Antibody variants against a DUF7674 domain-containing protein from Lactococcus lactis

The target sequence: MYYYSQAIKLLIDNFYELKEIYDDDEDYYIDLPYIFYESEFVPFIEKEIKENNINKLSSIFNFIEDLYINGDEKLKNLIGVSVIEALCLGPDFNYNMVHPYIGEVTKKEFDRMLNR

The starting antibody Fv: VH: QVQLVESGGGVVRPGRSLRLSCAASGFTVRHFNMNWVRQAPGKGLEWVAYIRGRSSDKYYRDSVKGRFTISRDDSKNTLYLQMNSLRTEDTAVYYCARLGSGKLALIYPELLESVWGLGTTVTVSS VL: DIVMTQSPLSLSVTPGEPASISCRSSQSLPEALASLVLDWYLQKPGHSPQLLIYLLSNRASGVPDRFSGSGSGTEYTLKISRVEAEDVGVYYCMQTLQATITFGQGTKLEIK

Computed backbone of the complex, before any changes:
């Protein structure tokens, strides 16, 4: 089981690009995991979507699904609020761009947000 | 303590250019979506452009696309609007704004911050 | 772009009486998303706009509980249960759902 207190560590351990960003601005992000996910993880996901990086997108959405299945309730809330909702509100968001990569739990959350 | 101060407005003829600046204090502009919103005399609010925090993606209303460029200088904590090929319909007070924070305002309520400057006036007339 | 259409564009209210301002979107907003993107602003005479209601129905800091927001689909409403003199100004709805941000035309509230 993953805990909310591990939110930042889980992200930077799985995506080295985000570790570099975190280390450059640790004083700002250290107590703001919702903001770190929304402000850094979401743009990272959006970049990979634009570049159609299949392997990275699979890794990203497998990580998201894993946190949804195995995270505590606050960590699941973080993923919902700072990742799923933020992706849906992205100015260039297109559900078909993520659909091939999302797991069953993640799909249910997108369906709820989009009235699908 | 959070403040936005616009400058660079003035009176110009159509076809000319102006650059607006927005100096921020009390927060770091690169962490937030930052906007320009304008208001023609006696008219309502009209969004002009925003730049996304971190990613530097930029979005414009259709009537200014190709003529206006939003940008940010992180080292000066300053937002800019470069306005080229100005038209009389661009006449307005231009506000720099950090608009609503979405659901994060419920998670971190002390970071809820619709913040607006006092505006700078741009007049385009022949 | 989603067009936000306000009505009325102007209203004159006796102090103590209720007021209601509607904002109609040009396309239906899914309910979960509407609660994330629909805000109301008040611009008092001579001032910059200030946030009044955010995320459809939440009052900004310092906003009295006589202000409330609601709505779904294409219809969104700001209500003032008892108008006071300090409420004069222009009210705007705003949405951020798509790549561009749009404001309603504004509703000017005056005291009769």
């Amino acid at each position: 089981m993953y805990y909310y207190s591990q939110a930042i560590k889980l992200l930077i351990d799985n995506f080295y690009e985000l570790k570099e960003i975190y280390d450059d601005d640790e004083d700002y992000y250290i107590d703001l995991p919702y903001i770190f996910y929304e402000s850094e993880f979401v743009p990272f996901i959006e970049k990979e979507i634009k570049e159609n990086n299949i392997n990275k997108l699979s890794s990203i959405f497998n990580f998201i699904e894993d946190l949804y299945i195995n995270g505590d309730e606050k960590l699941k809330n973080l993923i919902g609020v700072s990742v799923i909702e933020a992706l849906c509100l992205g100015p260039d968001f297109n559900y078909n761009m993520v659909h091939p990569y999302i797991g069953e739990v993640t799909k249910k959350e997108f369906d709820r947000m989009l009235n699908r | 303590q959070v403040q936005l101060v616009e400058s660079g407005g003035g009176v110009v003829r159509p076809g000319r250019s102006l650059r607006l600046s927005c100096a921020a204090s009390g927060f770091t502009v690169r962490h937030f979506n930052m906007n320009w919103v304008r208001q023609a005399p006696g008219k309502g609010l009209e969004w002009v452009a925003y730049i996304r925090g971190r990613s530097s993606d930029k979005y414009y209303r259709d009537s200014v696309k190709g003529r206006f460029t939003i940008s940010r200088d992180d080292s000066k904590n300053t937002l800019y609007l470069q306005m080229n090929s100005l038209r009389t319909e661009d006449t307005a007070v231009y506000y720099c704004a950090r608009l609503g924070s979405g659901k994060l305002a419920l998670i971190y309520p002390e970071l809820l911050e619709s913040v607006w400057g006092l505006g700078t006036t741009v007049t385009v007339s022949s | 772009d989603i067009v936000m259409t306000q009505s009325p564009l102007s209203l004159s209210v006796t102090p103590g009486e209720p007021a209601s301002i509607s904002c109609r979107s040009s396309q239906s907003l899914p309910e979960a998303l509407a609660s994330l993107v629909l805000d109301w602003y008040l611009q008092k005479p001579g001032h910059s706009p200030q946030l009044l209601i955010y995320l459809l129905s939440n009052r900004a800091s310092g906003v009295p509980d006589r202000f409330s927001g609601s709505g779904s689909g294409t219809e969104y409403t700001l209500k003032i249960s008892r108008v006071e003199a300090e409420d004069v100004g222009v009210y705007y709805c705003m949405q951020t759902l798509q790549a561009t941000i749009t404001f309603g035309q504004g509703t000017k509230l005056e005291i009769k």

The site on this DUF7674 protein is mostly helical. It combines nonpolar patches, around target L32, Y34 and I35 and around target L89, P91 and M113, with the acidic target residues D25, E38, E40, E46 and E85. Every structure and outcome described here comes from computation, and none has been measured.

Antibody residues are marked heavy or light and numbered sequentially along each chain. Each variant is compared with the parent sequence, the best design up to that point.

1. What does heavy F32Y + light A32V, in CDR-H1 and CDR-L1, do? Prediction: essentially no change, so the parent sequence stays. Either ring at heavy 32 only grazes target Y28, and light V32 rests against target M113 as the alanine does. Light L33 picks up target L89, but the added hydroxyl and methyl groups find no new partners.

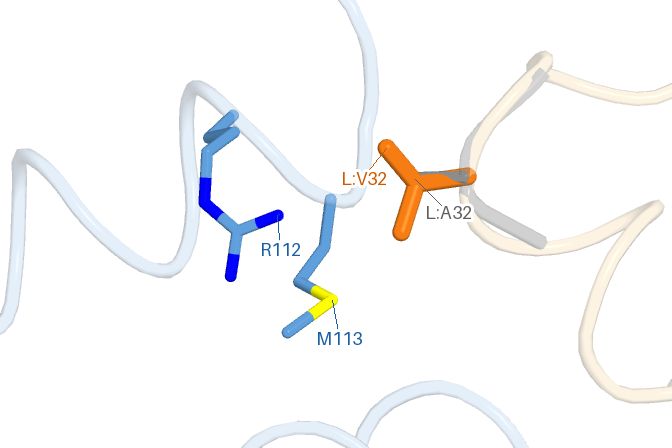
Light A32V beside target R112 and M113, with the old side chain gray, the new one orange and target residues blue. The close-ups each come from a single predicted structure, whose polar contacts are dashed; the text counts only contacts that most of the models share.

2. How does heavy Y108T + light V37M, in CDR-H3 and CDR-L1, fare? Prediction: the modelled interaction gets weaker, and the variant is dropped. Heavy Y108 lies across target L32, Y34 and I35 and hydrogen-bonds to the target Y34 backbone, whereas the short threonine reaches only target I35. Light M37 keeps the valine's contact with target L89, which makes the missing ring the likelier cause.

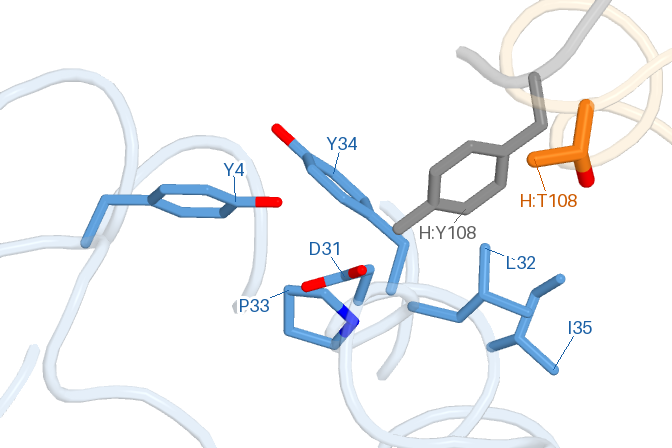
Heavy Y108T with target L32, Y34 and I35.

3. What comes of heavy Y50F + light L33D, in CDR-H2 and CDR-L1? Prediction: about level with the parent sequence, which is retained. Heavy 50 loses a marginal contact with target P91, and the charged light D33 gives up the leucine's contact with target M113. Heavy R52 and Y59 also lose interactions, while heavy K103, heavy L104 and light P30 gain packing that may compensate.

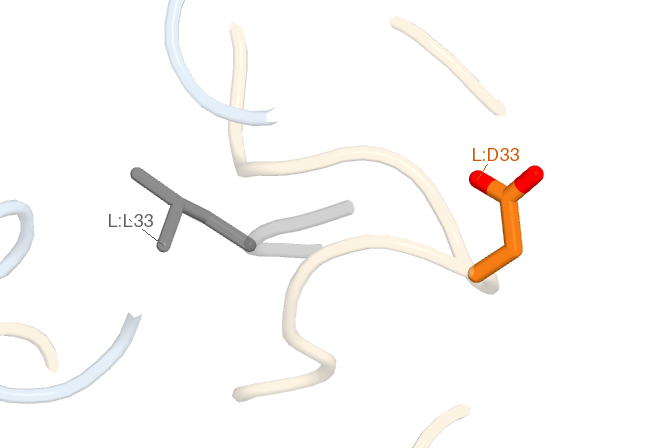
Light L33D, with the old binder overlaid on the new pose and no target residue near enough to draw.

4. Does heavy R30N + K103Y, in CDR-H1 and CDR-H3, make a difference? Prediction: hardly any, and neither replacement is kept. The salt bridges from heavy R30 to target D25 and from heavy K103 to target E85 disappear, although the tyrosine still meets target V81. Either these bridges contribute little here, or new packing by heavy L104 and light L33 offsets their loss.

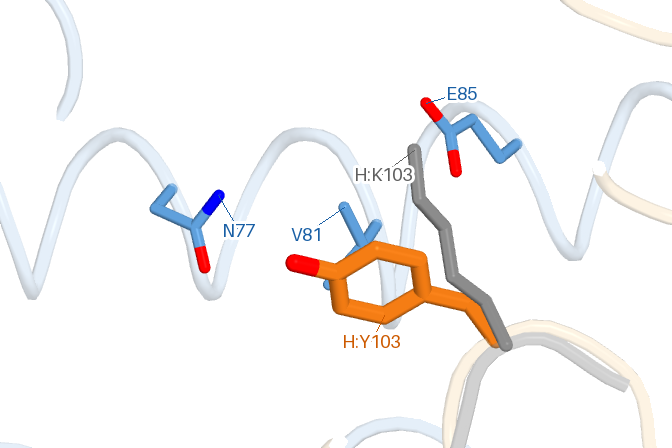
Heavy K103Y near target N77, V81 and E85.

5. What happens with heavy Y108L + L111I, both in CDR-H3? Prediction: the pair is inferior by the score and is set aside. Heavy L108 holds target I35 but loses target L32 and Y34, including the backbone hydrogen bond. Heavy 111 also moves from target L32 to I35. Both side chains are hydrophobic, so the trouble seems to be how little of the patch they cover.

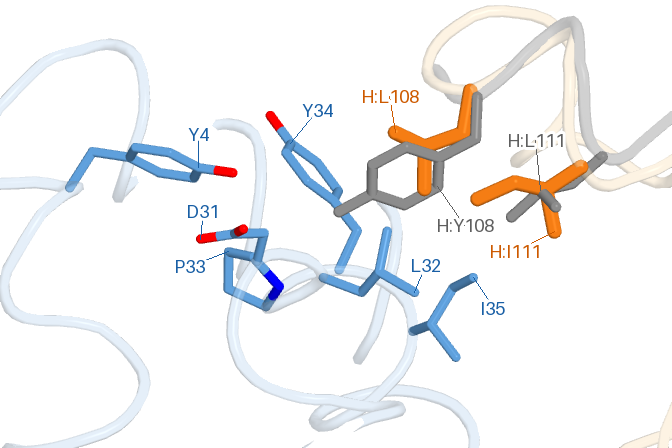
Heavy Y108L + L111I beside target L32, Y34 and I35.

6. How does heavy Y59R alone, in CDR-H2, compare? Prediction: no appreciable difference, and the parent sequence stands. The tyrosine leans on target P91 and hydrogen-bonds to target D92, while arginine only brushes them, despite a charge that could suit the aspartate. With some packing gained elsewhere, the tyrosine's contacts appear dispensable.

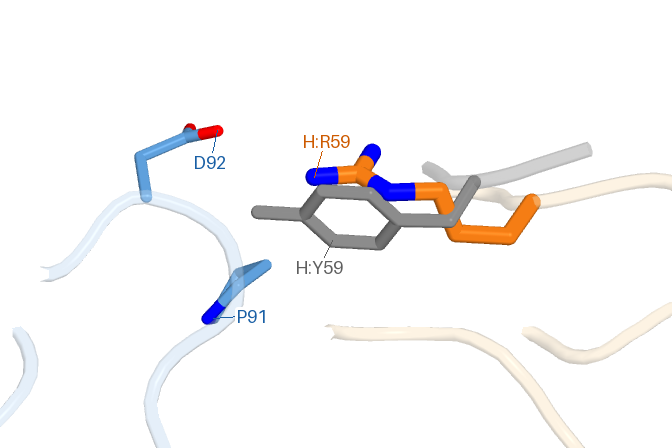
Heavy Y59R with target P91 and D92.

7. What is the effect of heavy K103R + L112F, both in CDR-H3? Prediction: the pair is predicted to strengthen binding and joins the parent sequence. Heavy R103 preserves the lysine's contact with target V81 and its salt bridge to target E85. Heavy F112 reaches target I35, where the leucine has no lasting contact, and heavy L104 also meets that residue. Fuller burial of target I35 or arginine's broader charged group could be responsible, as the variant does not separate them.

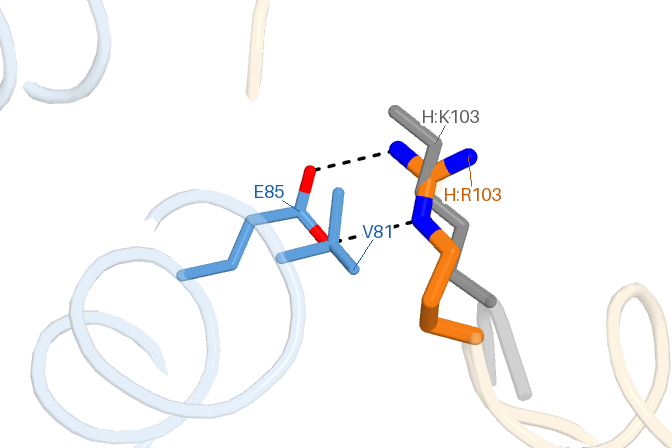
Heavy K103R beside target V81 and E85.

8. Where does heavy R54S + light L36R, in CDR-H2 and CDR-L1, rank? Prediction: it is superior by the score and becomes the parent sequence. Heavy R54 lies against target S39 and E40 and forms a salt bridge with the latter, whereas serine simply hydrogen-bonds to that glutamate. Light R36 trades the leucine's contact with target L89 for a salt bridge to target E85. This comparison alone cannot say which exchange helps.

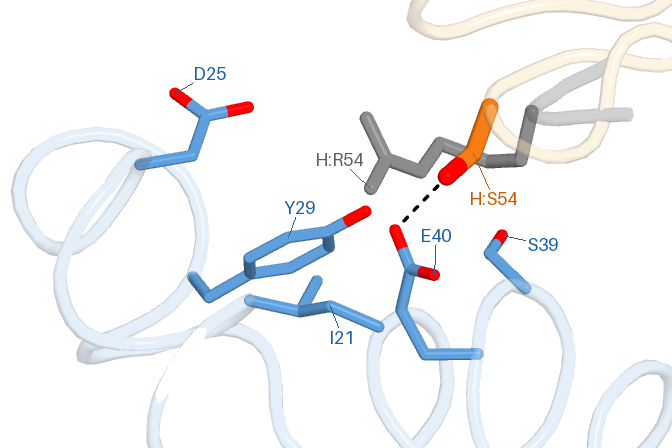
Heavy R54S among target D25, Y29, S39 and E40.

9. What follows from heavy S54R + S114P, in CDR-H2 and CDR-H3? Prediction: a predicted loss, so the parent sequence holds. The restored arginine forms salt bridges with target D25 and E40, and heavy 114 has no stable target contact as either residue. The contacts do not explain the result. Confining a long charged side chain may be costly, or proline may strain the loop.

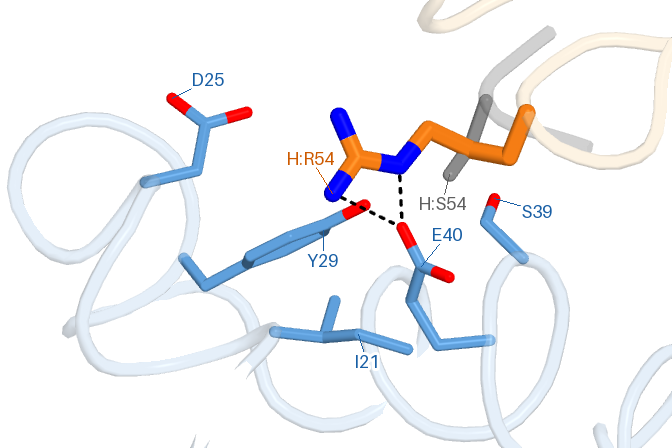
Heavy S54R with target I21, D25, Y29 and E40.

10. And heavy S54R + light V37T, in CDR-H2 and CDR-L1? Prediction: the modelled interaction gets much weaker, and the variant is discarded. Heavy R54 engages target D25, Y29 and E40, but its neighbour heavy S55 leaves target P43. Light T37 still meets target L89, now bringing a polar group to a nonpolar partner. Either change may contribute, and the extra salt bridges do not rescue the pair.

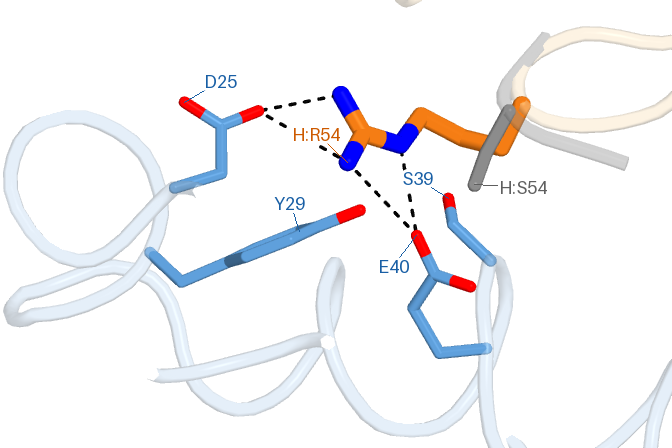
Heavy S54R near target D25, Y29, S39 and E40.

11. What does heavy L104H + I107M, within CDR-H3, bring? Prediction: a near tie, leaving the parent sequence in place. Heavy H104 stays against target I35 and E38 and adds a hydrogen bond to the glutamate, but lets go of target Y34. Heavy M107 covers that tyrosine as isoleucine does, while heavy Y108 loses its hydrogen bond to the target backbone. The gains and losses plausibly cancel.

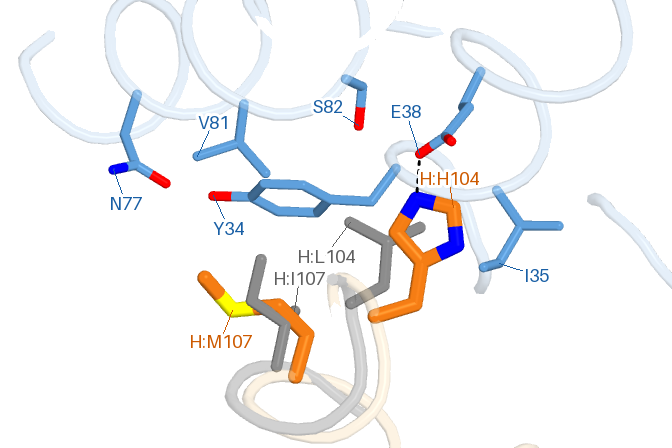
Heavy L104H + I107M with target Y34, I35, E38 and V81.

12. How does light R36L alone, in CDR-L1, fare? Prediction: it is predicted to boost binding and is carried forward. Leucine gives up the salt bridge to target E85 but remains against that residue and regains target L89, suggesting that nonpolar packing is worth more here than charge pairing. The new parent sequence differs from variant 7 only by heavy R54S, so the serine accounts for the predicted gain in variant 8.

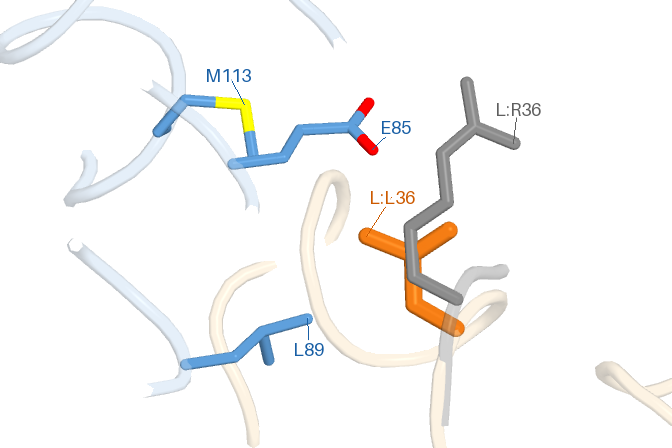
Light R36L beside target E85, L89 and M113.

13. What happens with heavy I107P + light P30S, in CDR-H3 and CDR-L1? Prediction: a large predicted loss, and neither replacement is kept. Heavy P107 only skims target Y34 and I35, and light S30 loses the proline's contact with target N115. The antibody shifts on the site, with heavy L111 leaving target L32 and light L33 leaving target L89. Adding proline to one loop and removing it from another may alter the shape of both.

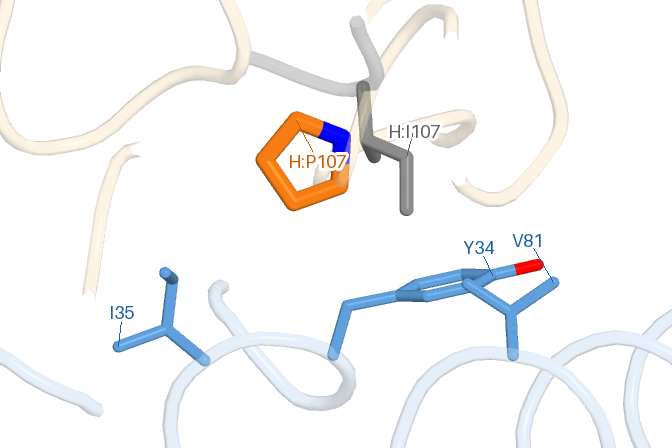
Heavy I107P near target Y34, I35 and V81.

14. How does heavy R30K + Y108N, in CDR-H1 and CDR-H3, compare? Prediction: it is predicted to diminish binding and is not adopted. Heavy K30 scarcely reaches target D25, losing the salt bridge, and the small polar heavy N108 makes only glancing contact with target L32 and I35. Since variant 4 tolerates losing the same bridge, the tyrosine's broad packing is probably the greater loss.

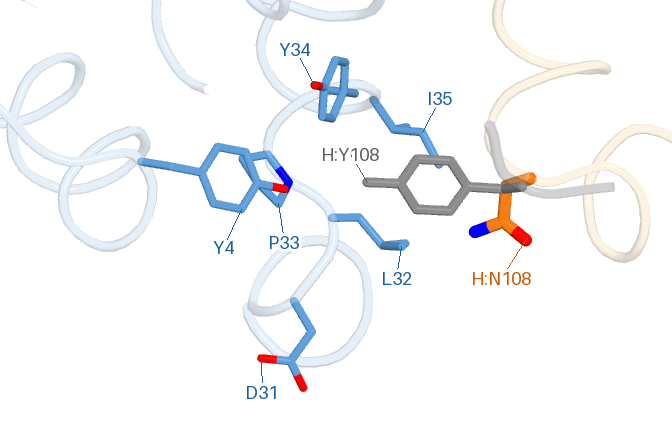
Heavy Y108N with target L32, P33, Y34 and I35.

15. What comes of heavy R103M + L104K, neighbours in CDR-H3? Prediction: inferior by the score, so the parent sequence remains. Methionine keeps the contact with target V81 but cannot form a salt bridge to target E85. Lysine lies along target I35 and E38, losing target Y34 without forming a bridge of its own. Moving the positive charge one position along apparently fails to replace those interactions.

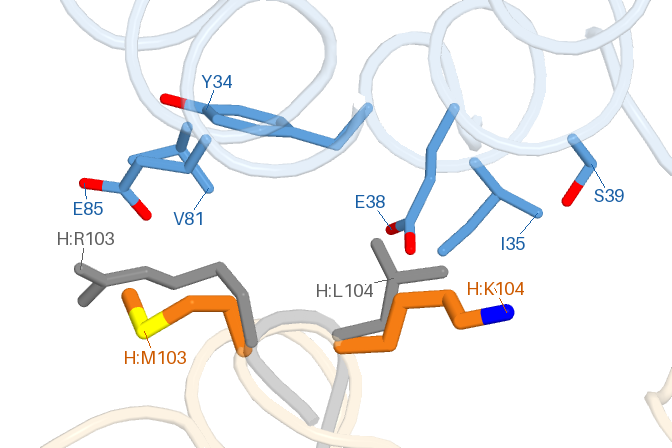
Heavy R103M + L104K among target Y34, I35, E38, V81 and E85.

16. What is the effect of heavy R52N + R103I, in CDR-H2 and CDR-H3? Prediction: the pair is predicted to weaken binding and is left behind. The salt bridges to target E46 and E85 vanish, although isoleucine still touches target V81. Heavy S54 gains a hydrogen bond to the target S39 backbone, and heavy D57 no longer sits near the like-charged target E46, but this seems too little compensation.

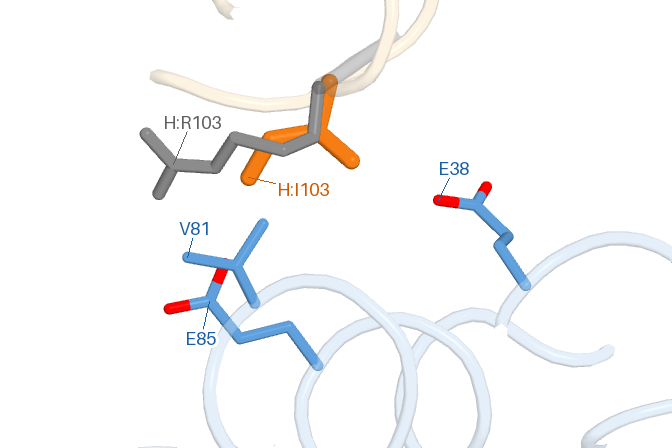
Heavy R103I beside target E38, V81 and E85.

17. Where does heavy H31V + R103W, in CDR-H1 and CDR-H3, rank? Prediction: far inferior by the score, and the parent sequence is retained. Heavy V31 keeps target Y28 and makes a backbone hydrogen bond with target S39, but loses the histidine's bond to target D25. Heavy W103 meets target V81 without the bridge to target E85. Lost polar pairing and tryptophan's bulk may both matter, though the contacts leave the size of the drop unexplained.

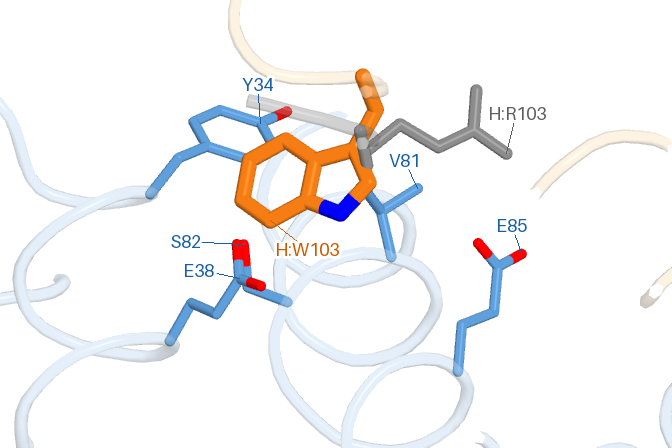
Heavy R103W with target Y34, E38, V81 and E85.

The best design overall is variant 12, which carries heavy R54S + K103R + L112F. It is far superior to the start by the score, and its interface is predicted with confidence.

Its sequence: VH: QVQLVESGGGVVRPGRSLRLSCAASGFTVRHFNMNWVRQAPGKGLEWVAYIRGSSSDKYYRDSVKGRFTISRDDSKNTLYLQMNSLRTEDTAVYYCARLGSGRLALIYPELFESVWGLGTTVTVSS VL: DIVMTQSPLSLSVTPGEPASISCRSSQSLPEALASLVLDWYLQKPGHSPQLLIYLLSNRASGVPDRFSGSGSGTEYTLKISRVEAEDVGVYYCMQTLQATITFGQGTKLEIK

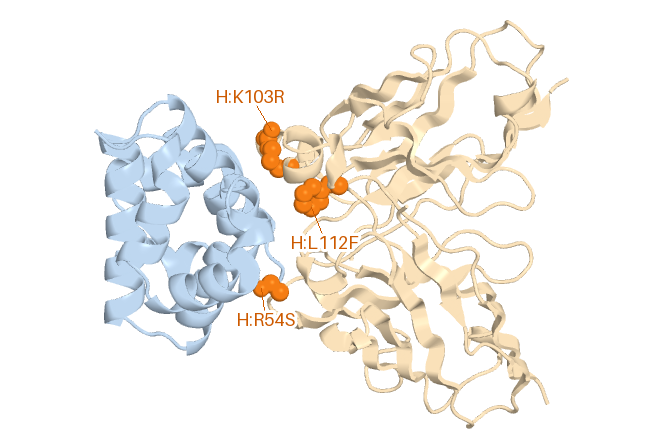
The whole final complex, with the target pale blue, the binder pale orange and side chains that differ from the start as orange spheres.

What does this target want from a binder? The predictions favor broad hydrophobic coverage of target L32, Y34 and I35 by CDR-H3. Heavy Y108 spans this patch, supported by heavy L104, I107, L111 and F112, and every variant with a smaller residue at heavy 108 ranks lower. They also favor arginine at heavy 103, lying against target V81 and pairing with target E85. Both positions are tested only alongside other replacements, and an earlier variant tolerates tyrosine in place of heavy K103, so that salt bridge is not shown to be essential.

The best isolated preferences are serine over arginine at heavy 54, beside target E40, and leucine over arginine at light 36, against target E85 and L89. Heavy H31 and R52 supply polar contacts with target D25 and E46, while heavy 30, 50 and 59 and light 32 and 33 look more permissive. The predictions argue against shrinking heavy 108, exchanging heavy R103 for a hydrophobic residue, combining the proline changes at heavy 107 and light 30, or adding arginine merely because the site is acidic.